# Mutating an antibody Fv against a bacterial monooxygenase

The surface covered by this antibody Fv was a mostly helical patch of an antibiotic biosynthesis monooxygenase from Gammaproteobacteria. It mixed hydrophobic side chains with glutamates and extended into a neighboring loop and strand. All structures and binding effects described here were computed; none were measured.

Target sequence: MSANIILEIKASTGKIEEVKDFFREILPATRLYEGYISLDVLQNLDDPTELVISECWESREAYQQYFNWRAETGVFEKLASMIEGVPKVRFLENTGI

Starting Fv: VH: EVQLVESGGGLIQPGGSLRLSCAASGLTFSDNNMHWVRQAPGKGLEWVSVLYENGTTKYADSVKGRFTISRNNSKNTLYLQMNSLRAEDTAIYYCARSGRGGFDSWGQGTLVTVSS VL: DIQMTQSPSSVSASVGDRVTITCRASQGILGLLAWYQQKPGKAPQLLIYAAKKLESGVPPRFSGSGSGTDFTLTITSLQPEDFASYYCQQNFPFHYATFGGGTKVEIK

Modelled complex:
Amino acid sequence: MSANIILEIKASTGKIEEVKDFFREILPATRLYEGYISLDVLQNLDDPTELVISECWESREAYQQYFNWRAETGVFEKLASMIEGVPKVRFLENTGI
Amino acid sequence: EVQLVESGGGLIQPGGSLRLSCAASGLTFSDNNMHWVRQAPGKGLEWVSVLYENGTTKYADSVKGRFTISRNNSKNTLYLQMNSLRAEDTAIYYCARSGRGGFDSWGQGTLVTVSS
Amino acid sequence: DIQMTQSPSSVSASVGDRVTITCRASQGILGLLAWYQQKPGKAPQLLIYAAKKLESGVPPRFSGSGSGTDFTLTITSLQPEDFASYYCQQNFPFHYATFGGGTKVEIK
């Protein structure tokens, strides 16, 4: 069963371009990772410091393996240094509608 | 081998100030994310603050506005400036490095006692 | 904030016993949980990260399991050096690190 992930983040003051550059650096490896299907990095038109990352993976287990790998390589800790607050993460199933 | 050594603890009255230091060998603070974690006597562990390698800081709500984490890169030393101390700040204070999903290096701790 | 509920608060055990400690997160943390051992008068030491992975030098009698919100540390044959306090910690990115209340493992 495929898994859809919605991640919402808010860049720290003055760091939105640093966050975007960080995603440009790391996401090529994401797109090659086992179980990857698609992603989009979307910017909130009403608040340009907010990003929404919409991802699709072959399964929740595939995403979990990818997530563990990123945690082990320190990527999430580096991202945390350039964002405010706690990101909102949702794990969703496509309804087919 | 990473070694972290805290200092600067002591007895202080409520409302007072102290600065804790953490000296390192085997790591460079500007290349690492460094934390302060405290433990009240006979109690559990409580996260206090982080200084990220890029200079960004974050604080637990219980200390925000009173404590400041910083570093001096030329001395390879981490600091915790503690102002407006309260009795509930009494604890052993540890510096620690975050790594692969946990705090993988800890100092021995320094005791801060806040008492009238 | 993610609250960590750890149980039991203490356990009395004998050398050779199997000891199980549990930790529950107030929300899902994707297996990003660490376990620490703390001996009296010493700093904590990392035992397990990512719920299941042993830190270098940790004996194989220690194991971690669980995912989502429910996690377990198991010591399969308790040794004299294992009498200590144990803490879980969530490492979910972007949250303050929060610890469980601790479990003291004492000699029976």

Antibody residues carry H: for the heavy chain or L: for the light chain and are numbered sequentially along each; target residues have no prefix. Each step mutated the parent sequence, meaning the best design up to that point.

## Step 1: H:S98R/L:L30V/L:L32S

Arginine replaced H:S98 in CDR-H3, which had hydrogen-bonded to E77. In CDR-L1, valine replaced L:L30, which had contacted Q64, F67 and F91, and serine replaced L:L32, which had rested on F67 and A71.

Predicted binding was improved, and this became the parent sequence. H:R98 formed a salt bridge with E77, L:V30 stayed against Q64 and F67, and L:S32 only grazed F67. The charge pair may have outweighed the lost packing, although no mutation was tested alone.

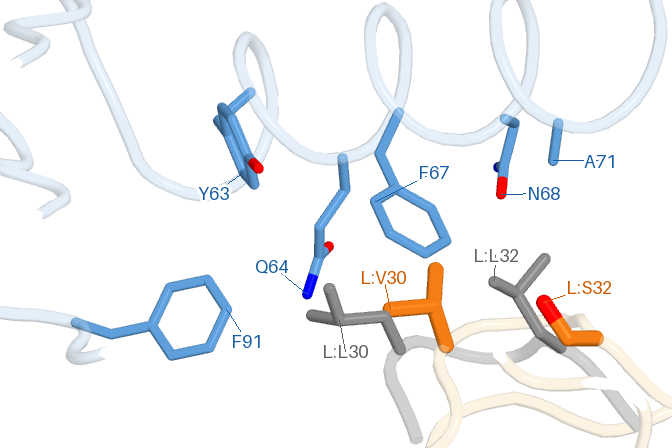
L:L30V/L:L32S near Q64, F67, A71 and F91, with old side chains gray, new ones orange and target residues blue. Dashes in these pictures mark polar contacts in a single prediction; some don't hold up in repeat predictions, and the text doesn't count them.

## Step 2: H:Y52F/H:N54S

In CDR-H2, H:Y52 lay against A80 and S81, and H:N54 hydrogen-bonded to S81. With phenylalanine and serine in their places, the variant greatly underperformed in silico. No reliable binding mode emerged, so a need for the tyrosine hydroxyl or asparagine amide remained conjecture.

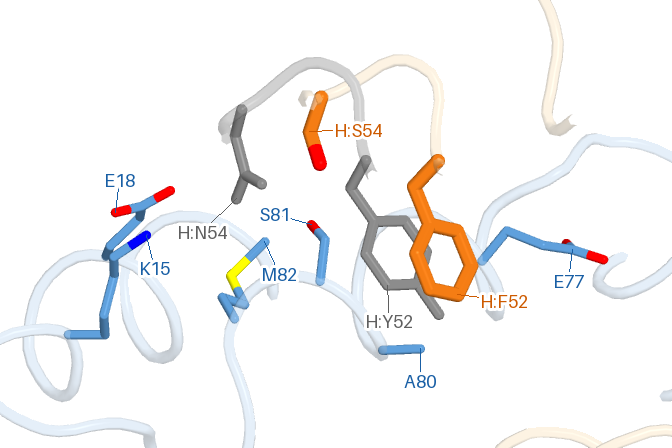
H:Y52F/H:N54S beside E77, A80 and S81.

## Step 3: H:K58I/L:K53H

Isoleucine replaced H:K58, which had hydrogen-bonded to the A80 and I83 backbone, and histidine replaced L:K53, the CDR-L2 salt-bridge partner of E72. Predicted binding was sharply reduced, and the Fv could not be placed with confidence. Removing both lysines plausibly cost polar anchors on each chain.

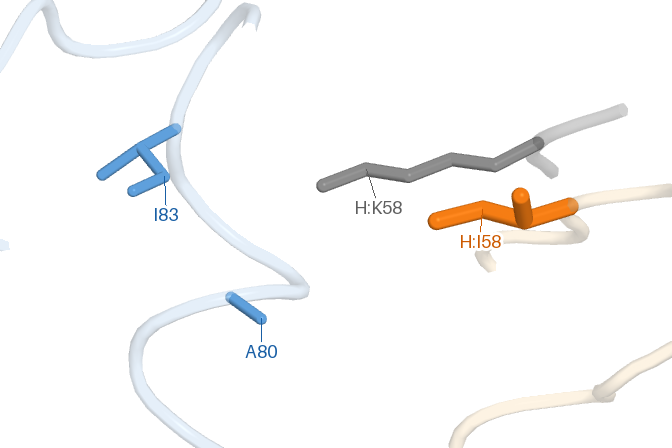
H:K58I beside A80 and I83.

## Step 4: L:A50K/L:F94W

L:A50, which skimmed E72, became lysine. In CDR-L3, L:F94, nestled among F76, L79, A80, I83 and P87, became tryptophan.

The pair was expected to reduce affinity. L:K50 gained a salt bridge to E72 while L:K53 lost its own, and L:W94 reached L7 and V89 but left I83. Both mutations seemed to trade away existing interactions for new ones.

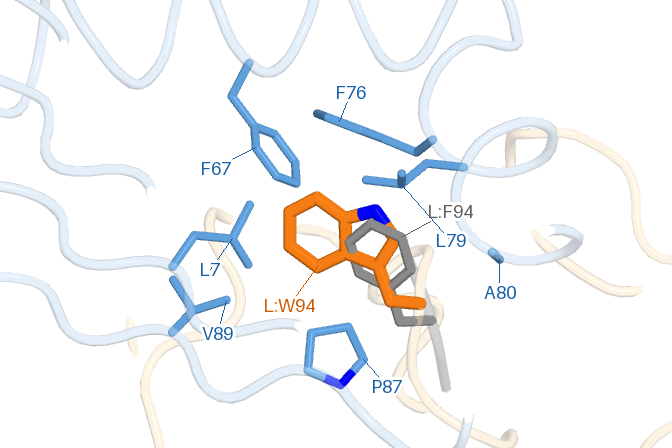
L:F94W among L7, F76, L79, A80, P87 and V89.

## Step 5: L:P93L/L:H95F

In CDR-L3, leucine replaced L:P93, which had sat on F67 and F76, and phenylalanine replaced L:H95, which had contacted V86.

This variant outperformed the parent sequence in silico by a wide margin and succeeded it. L:L93 added P87 to the proline's contacts, and L:F95 spread over A80, I83, E84, G85 and P87. The Fv shifted, losing three CDR-H2 hydrogen bonds to target backbone, while H:N33 met E77, L:I2 met V86 and L:Q27 bonded to the P87 backbone. Broader nonpolar packing probably paid for those losses.

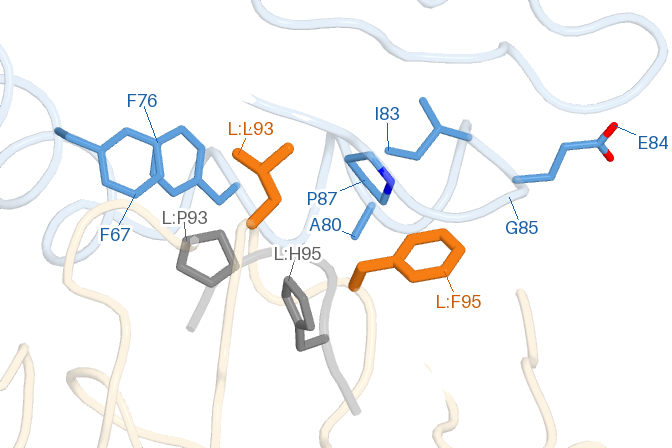
L:P93L/L:H95F against F67, F76, A80, I83 and P87.

## Step 6: L:G31R/L:L93T

Arginine took the place of L:G31, which had brushed Q64, and threonine that of L:L93, which had covered F67, F76 and P87. Predicted binding was greatly reduced, with no dependable pose. A short polar residue may have suited this hydrophobic patch poorly, or the arginine may have lacked room.

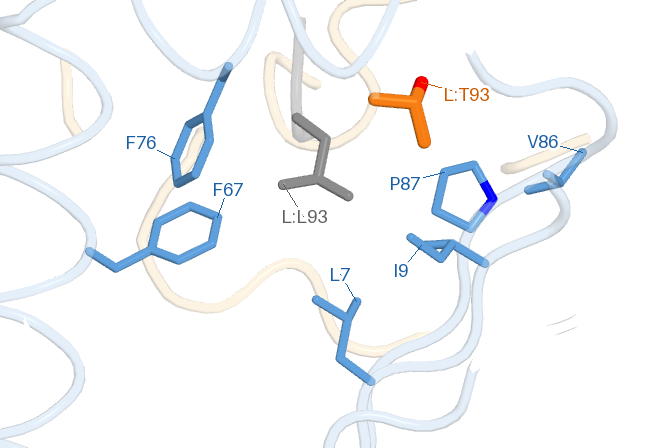
L:L93T near F67, F76 and P87, with the variant overlaid on the earlier design's pose.

## Step 7: L:V30I/L:F95Y

L:V30, which contacted Y63, F67, V89 and F91 and bonded through its backbone to Q64, became isoleucine. L:F95, on A80 and the I83–P87 loop, became tyrosine.

The result underperformed in silico. L:I30 kept the packing but lost the hydrogen bond, while L:Y95 bonded to the G85 backbone and left A80. L:F92 also lost K88, suggesting that even small additions disturbed the fit.

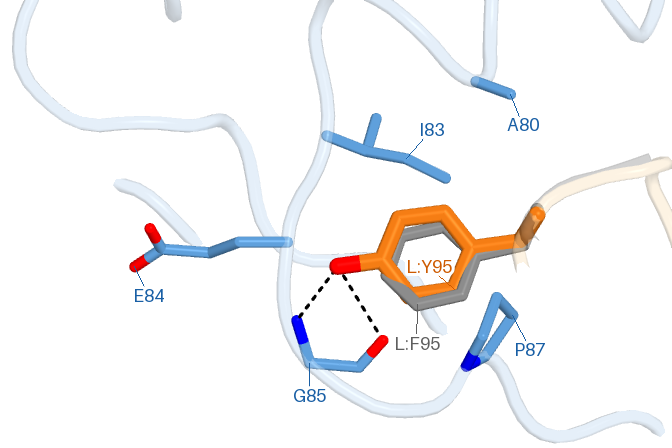
L:F95Y beside A80, I83, E84, G85 and P87.

## Step 8: H:N33V/H:Y52L/L:F95H

Valine replaced H:N33, the CDR-H1 residue against E77, and leucine replaced H:Y52 on A80 and S81. L:F95, on the target loop, reverted to histidine.

Together they were expected to reduce affinity substantially. H:V33 and H:L52 made only glancing contact, and L:H95 retained A80 alone. Thinner packing at all three sites was the likely cause.

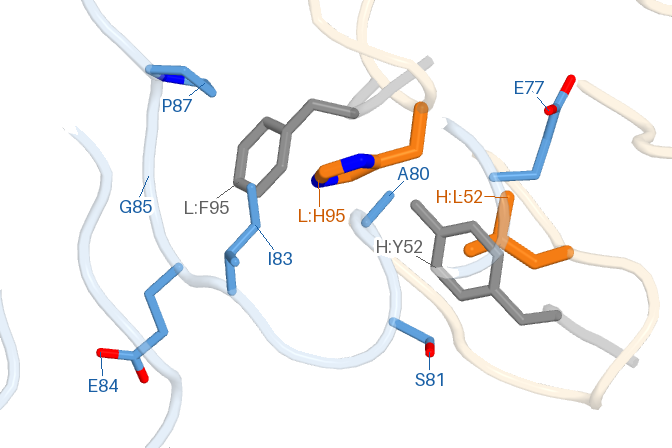
H:Y52L/L:F95H near E77, A80, S81, I83 and P87.

## Step 9: H:Y52T/L:V30I

H:Y52, lying on A80 and S81, became threonine, and L:V30, among Y63, F67, V89 and F91, became isoleucine.

Predicted binding was much reduced. H:T52 had no lasting contact and L:I30 lost F91. The H:N54–S81 hydrogen bond, L:K53–E72 salt bridge and L:F92–K88 contact also disappeared, perhaps because the tyrosine ring had helped seat the whole Fv.

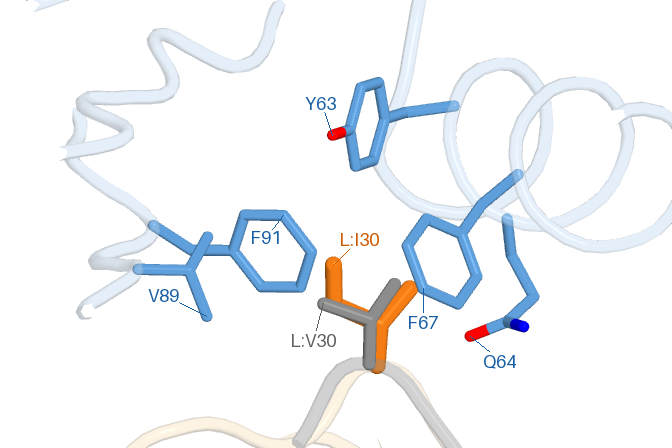
L:V30I among Y63, Q64, F67, V89 and F91.

## Step 10: H:N33E/H:R98N/L:G31K

In this parent sequence, H:N33 leaned on E77, H:R98 only just reached it, and L:G31 grazed Q64. Mutating them to glutamate, asparagine and lysine made the design underperform heavily in silico. Its pose was uncertain, but adding a negative charge and removing a positive one beside E77 could have caused repulsion.

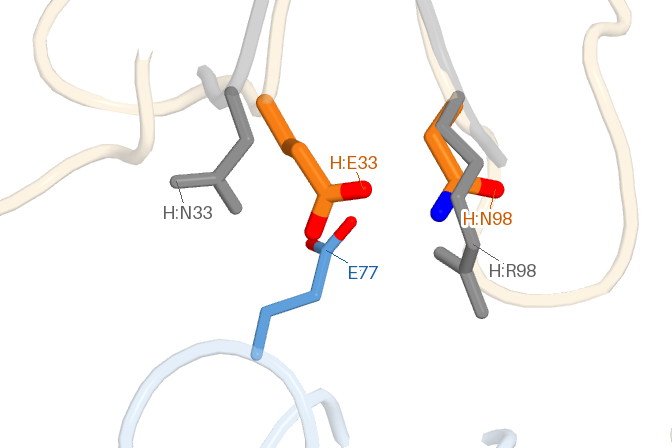
H:N33E/H:R98N around E77, with the variant overlaid on the earlier design's pose.

## Step 11: L:G28I/L:F92I

Isoleucines replaced both L:G28, which had scarcely met V89, and L:F92, which had spanned F67, P87, K88 and V89.

A large reduction in affinity was expected. L:I28 reached R60 and F91, but L:I92 held only F67, and L:V30 lost V89 and its bond to Q64. The new contacts apparently could not make up for the aromatic ring's reach.

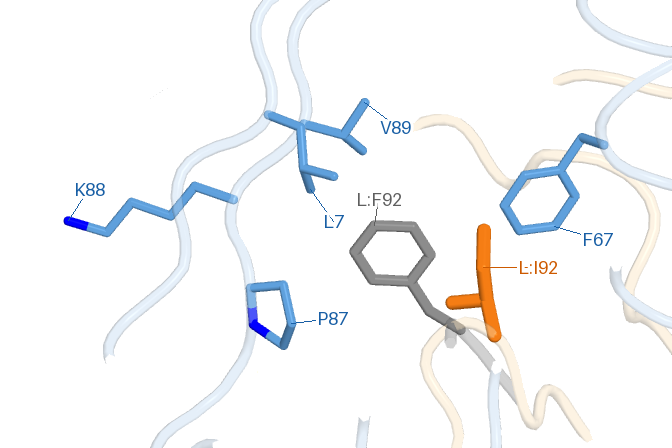
L:F92I near F67, P87, K88 and V89.

## Step 12: H:K58F/L:F95S

H:K58, hydrogen-bonded to the I83 backbone, became phenylalanine, while L:F95, covering the same loop, became serine.

In silico, the variant underperformed severely. Both new residues merely brushed A80, and H:Y52 slid from A80 and S81 to E77. The loop had lost a hydrogen-bond donor and its aromatic cover together, which probably loosened the fit.

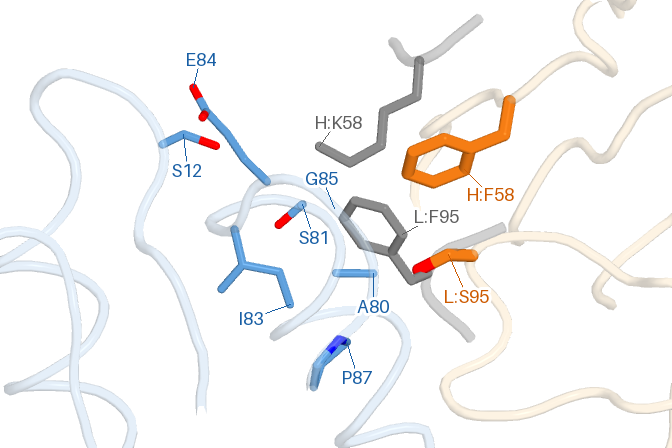
H:K58F/L:F95S near A80, S81, I83 and P87.

## Step 13: L:S32L/L:L93G

L:S32, in faint contact with F67, returned to leucine, and L:L93, on F67, F76 and P87, became glycine.

Predicted binding was strongly reduced. L:L32 regained F67 and A71, but L:G93 hardly engaged the target, and L:V30 lost its bond to Q64. Glycine likely left a hydrophobic gap and made CDR-L3 more flexible.

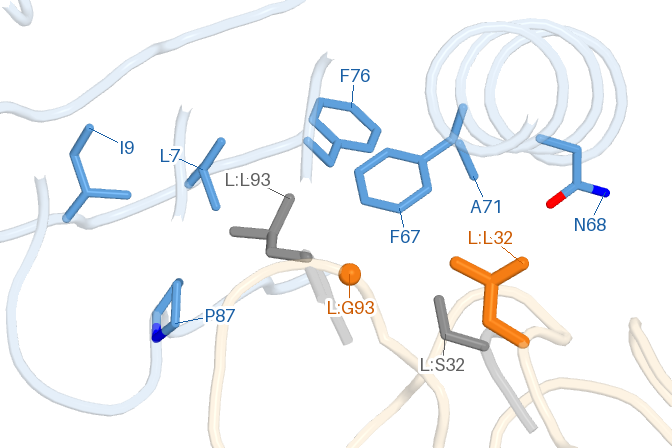
L:S32L/L:L93G near F67, A71, F76 and P87.

## Step 14: L:V30F/L:F95T

Phenylalanine replaced L:V30 among Y63, F67, V89 and F91, and threonine replaced L:F95 on the target loop.

These mutations were expected to reduce affinity. L:F30 kept the packing without the Q64 hydrogen bond, and L:T95 held A80, I83 and P87 but not E84 or G85. H:T56 and H:K58 regained bonds to target backbone, possibly cushioning the loss, while L:Q27 and L:F92 let go of P87.

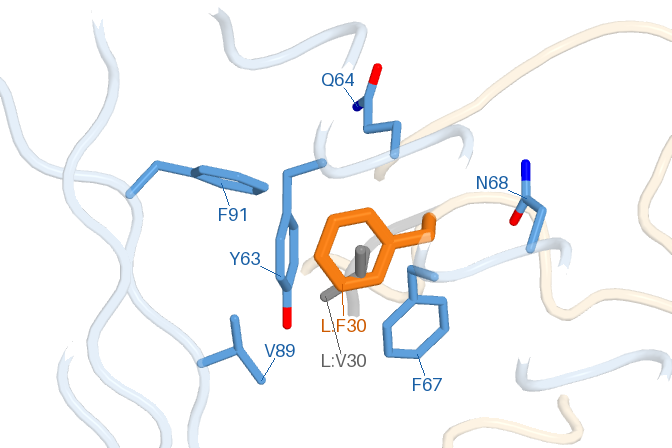
L:V30F among Y63, Q64, F67, V89 and F91.

## Step 15: L:Y96R/L:A97G

Farther along CDR-L3, L:Y96 lightly touched V86 and L:A97 had no persistent target contact. They became arginine and glycine.

The pair was expected to enhance affinity and was carried forward. Neither new residue contacted the target steadily, so direct interactions did not explain the gain. Elsewhere, H:Y52 added E77, H:K58 added S81 and L:F92 added L7, hinting at an indirect effect through loop shape.

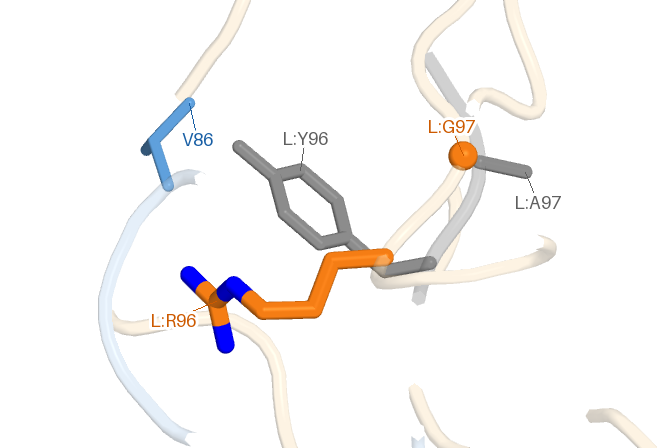
L:Y96R/L:A97G near V86.

## Step 16: H:Y52L/L:L93P

H:Y52, now against E77, A80 and S81, became leucine, and L:L93, on F67, F76 and P87, reverted to proline.

This design greatly underperformed the parent sequence in silico. H:L52 kept only E77, and L:P93 exchanged P87 for A71. The Fv shifted, breaking the L:I2–V86 contact and L:Q27–P87 bond, consistent with a poorer hold on the target loop.

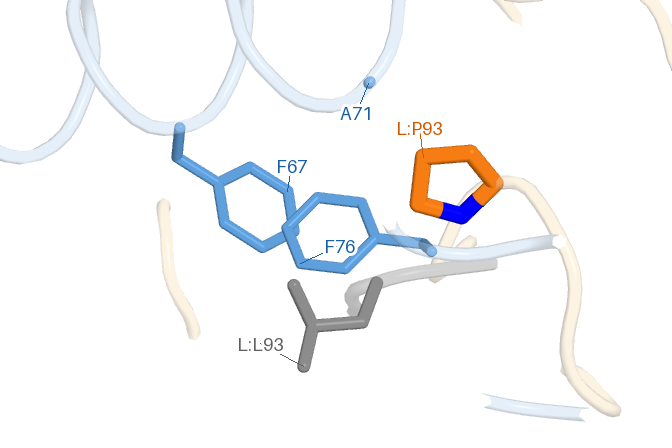
L:L93P near F67, A71 and F76, with the old binder overlaid on the new pose.

## Step 17: L:G31N/L:Y49W/L:F94Y

L:G31 and the framework residue L:Y49, marginal contacts of Q64 and E72 respectively, became asparagine and tryptophan. L:F94, by now on A71, F76 and E77, became tyrosine.

Predicted binding was markedly reduced. L:N31 hydrogen-bonded to N68 and L:W49 remained peripheral, while L:Y94 lost A71, H:Y52 lost E77 and L:V30 lost its Q64 bond. The larger side chains may have nudged the loops out of place.

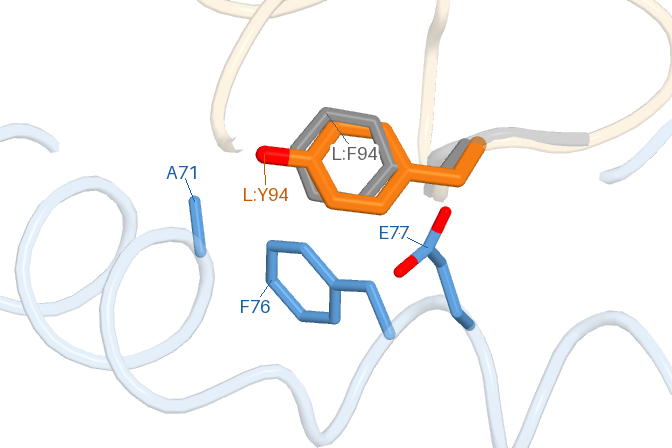
L:F94Y beside A71, F76 and E77.

## The resulting Fv and the target's preferences

The best design came from step 15 and carried H:S98R/L:L30V/L:L32S/L:P93L/L:H95F/L:Y96R/L:A97G. It far outperformed the starting Fv in silico, and its interface was modelled with confidence.

Final Fv: VH: EVQLVESGGGLIQPGGSLRLSCAASGLTFSDNNMHWVRQAPGKGLEWVSVLYENGTTKYADSVKGRFTISRNNSKNTLYLQMNSLRAEDTAIYYCARRGRGGFDSWGQGTLVTVSS VL: DIQMTQSPSSVSASVGDRVTITCRASQGIVGSLAWYQQKPGKAPQLLIYAAKKLESGVPPRFSGSGSGTDFTLTITSLQPEDFASYYCQQNFLFFRGTFGGGTKVEIK

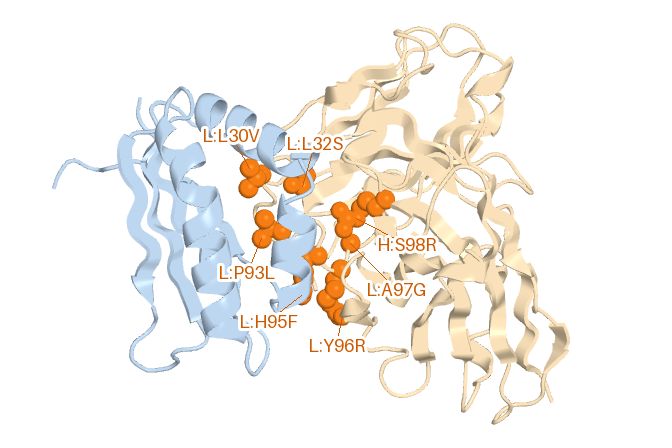
The final complex, with the target pale blue, the binder pale orange and side chains that differ from the start as orange spheres.

The predictions favored a hydrophobic CDR-L3 center: phenylalanine at L:92 across F67 and P87–V89, leucine at L:93 on F67, F76 and P87, phenylalanine at L:94 on F76, and phenylalanine at L:95 over A80 and the adjoining loop. Beside it, they favored a compact valine at L:30 and glycine at L:31, with arginine and glycine at L:96 and L:97 apparently helping indirectly.

Around that center, the favored design kept the H:Y52 ring on A80 and S81, positive charges at H:98 and L:53 facing E77 and E72, and hydrogen bonds from H:N54, H:K58 and L:Q27 to S81, I83 and P87.

The predictions disfavored variants that shrank the central hydrophobic residues or H:Y52, added hydroxyls at L:94 or L:95, enlarged L:30, L:31 or L:94, or put an acid beside E77. Because every step combined mutations, these preferences were firmer for the combinations than for any single residue.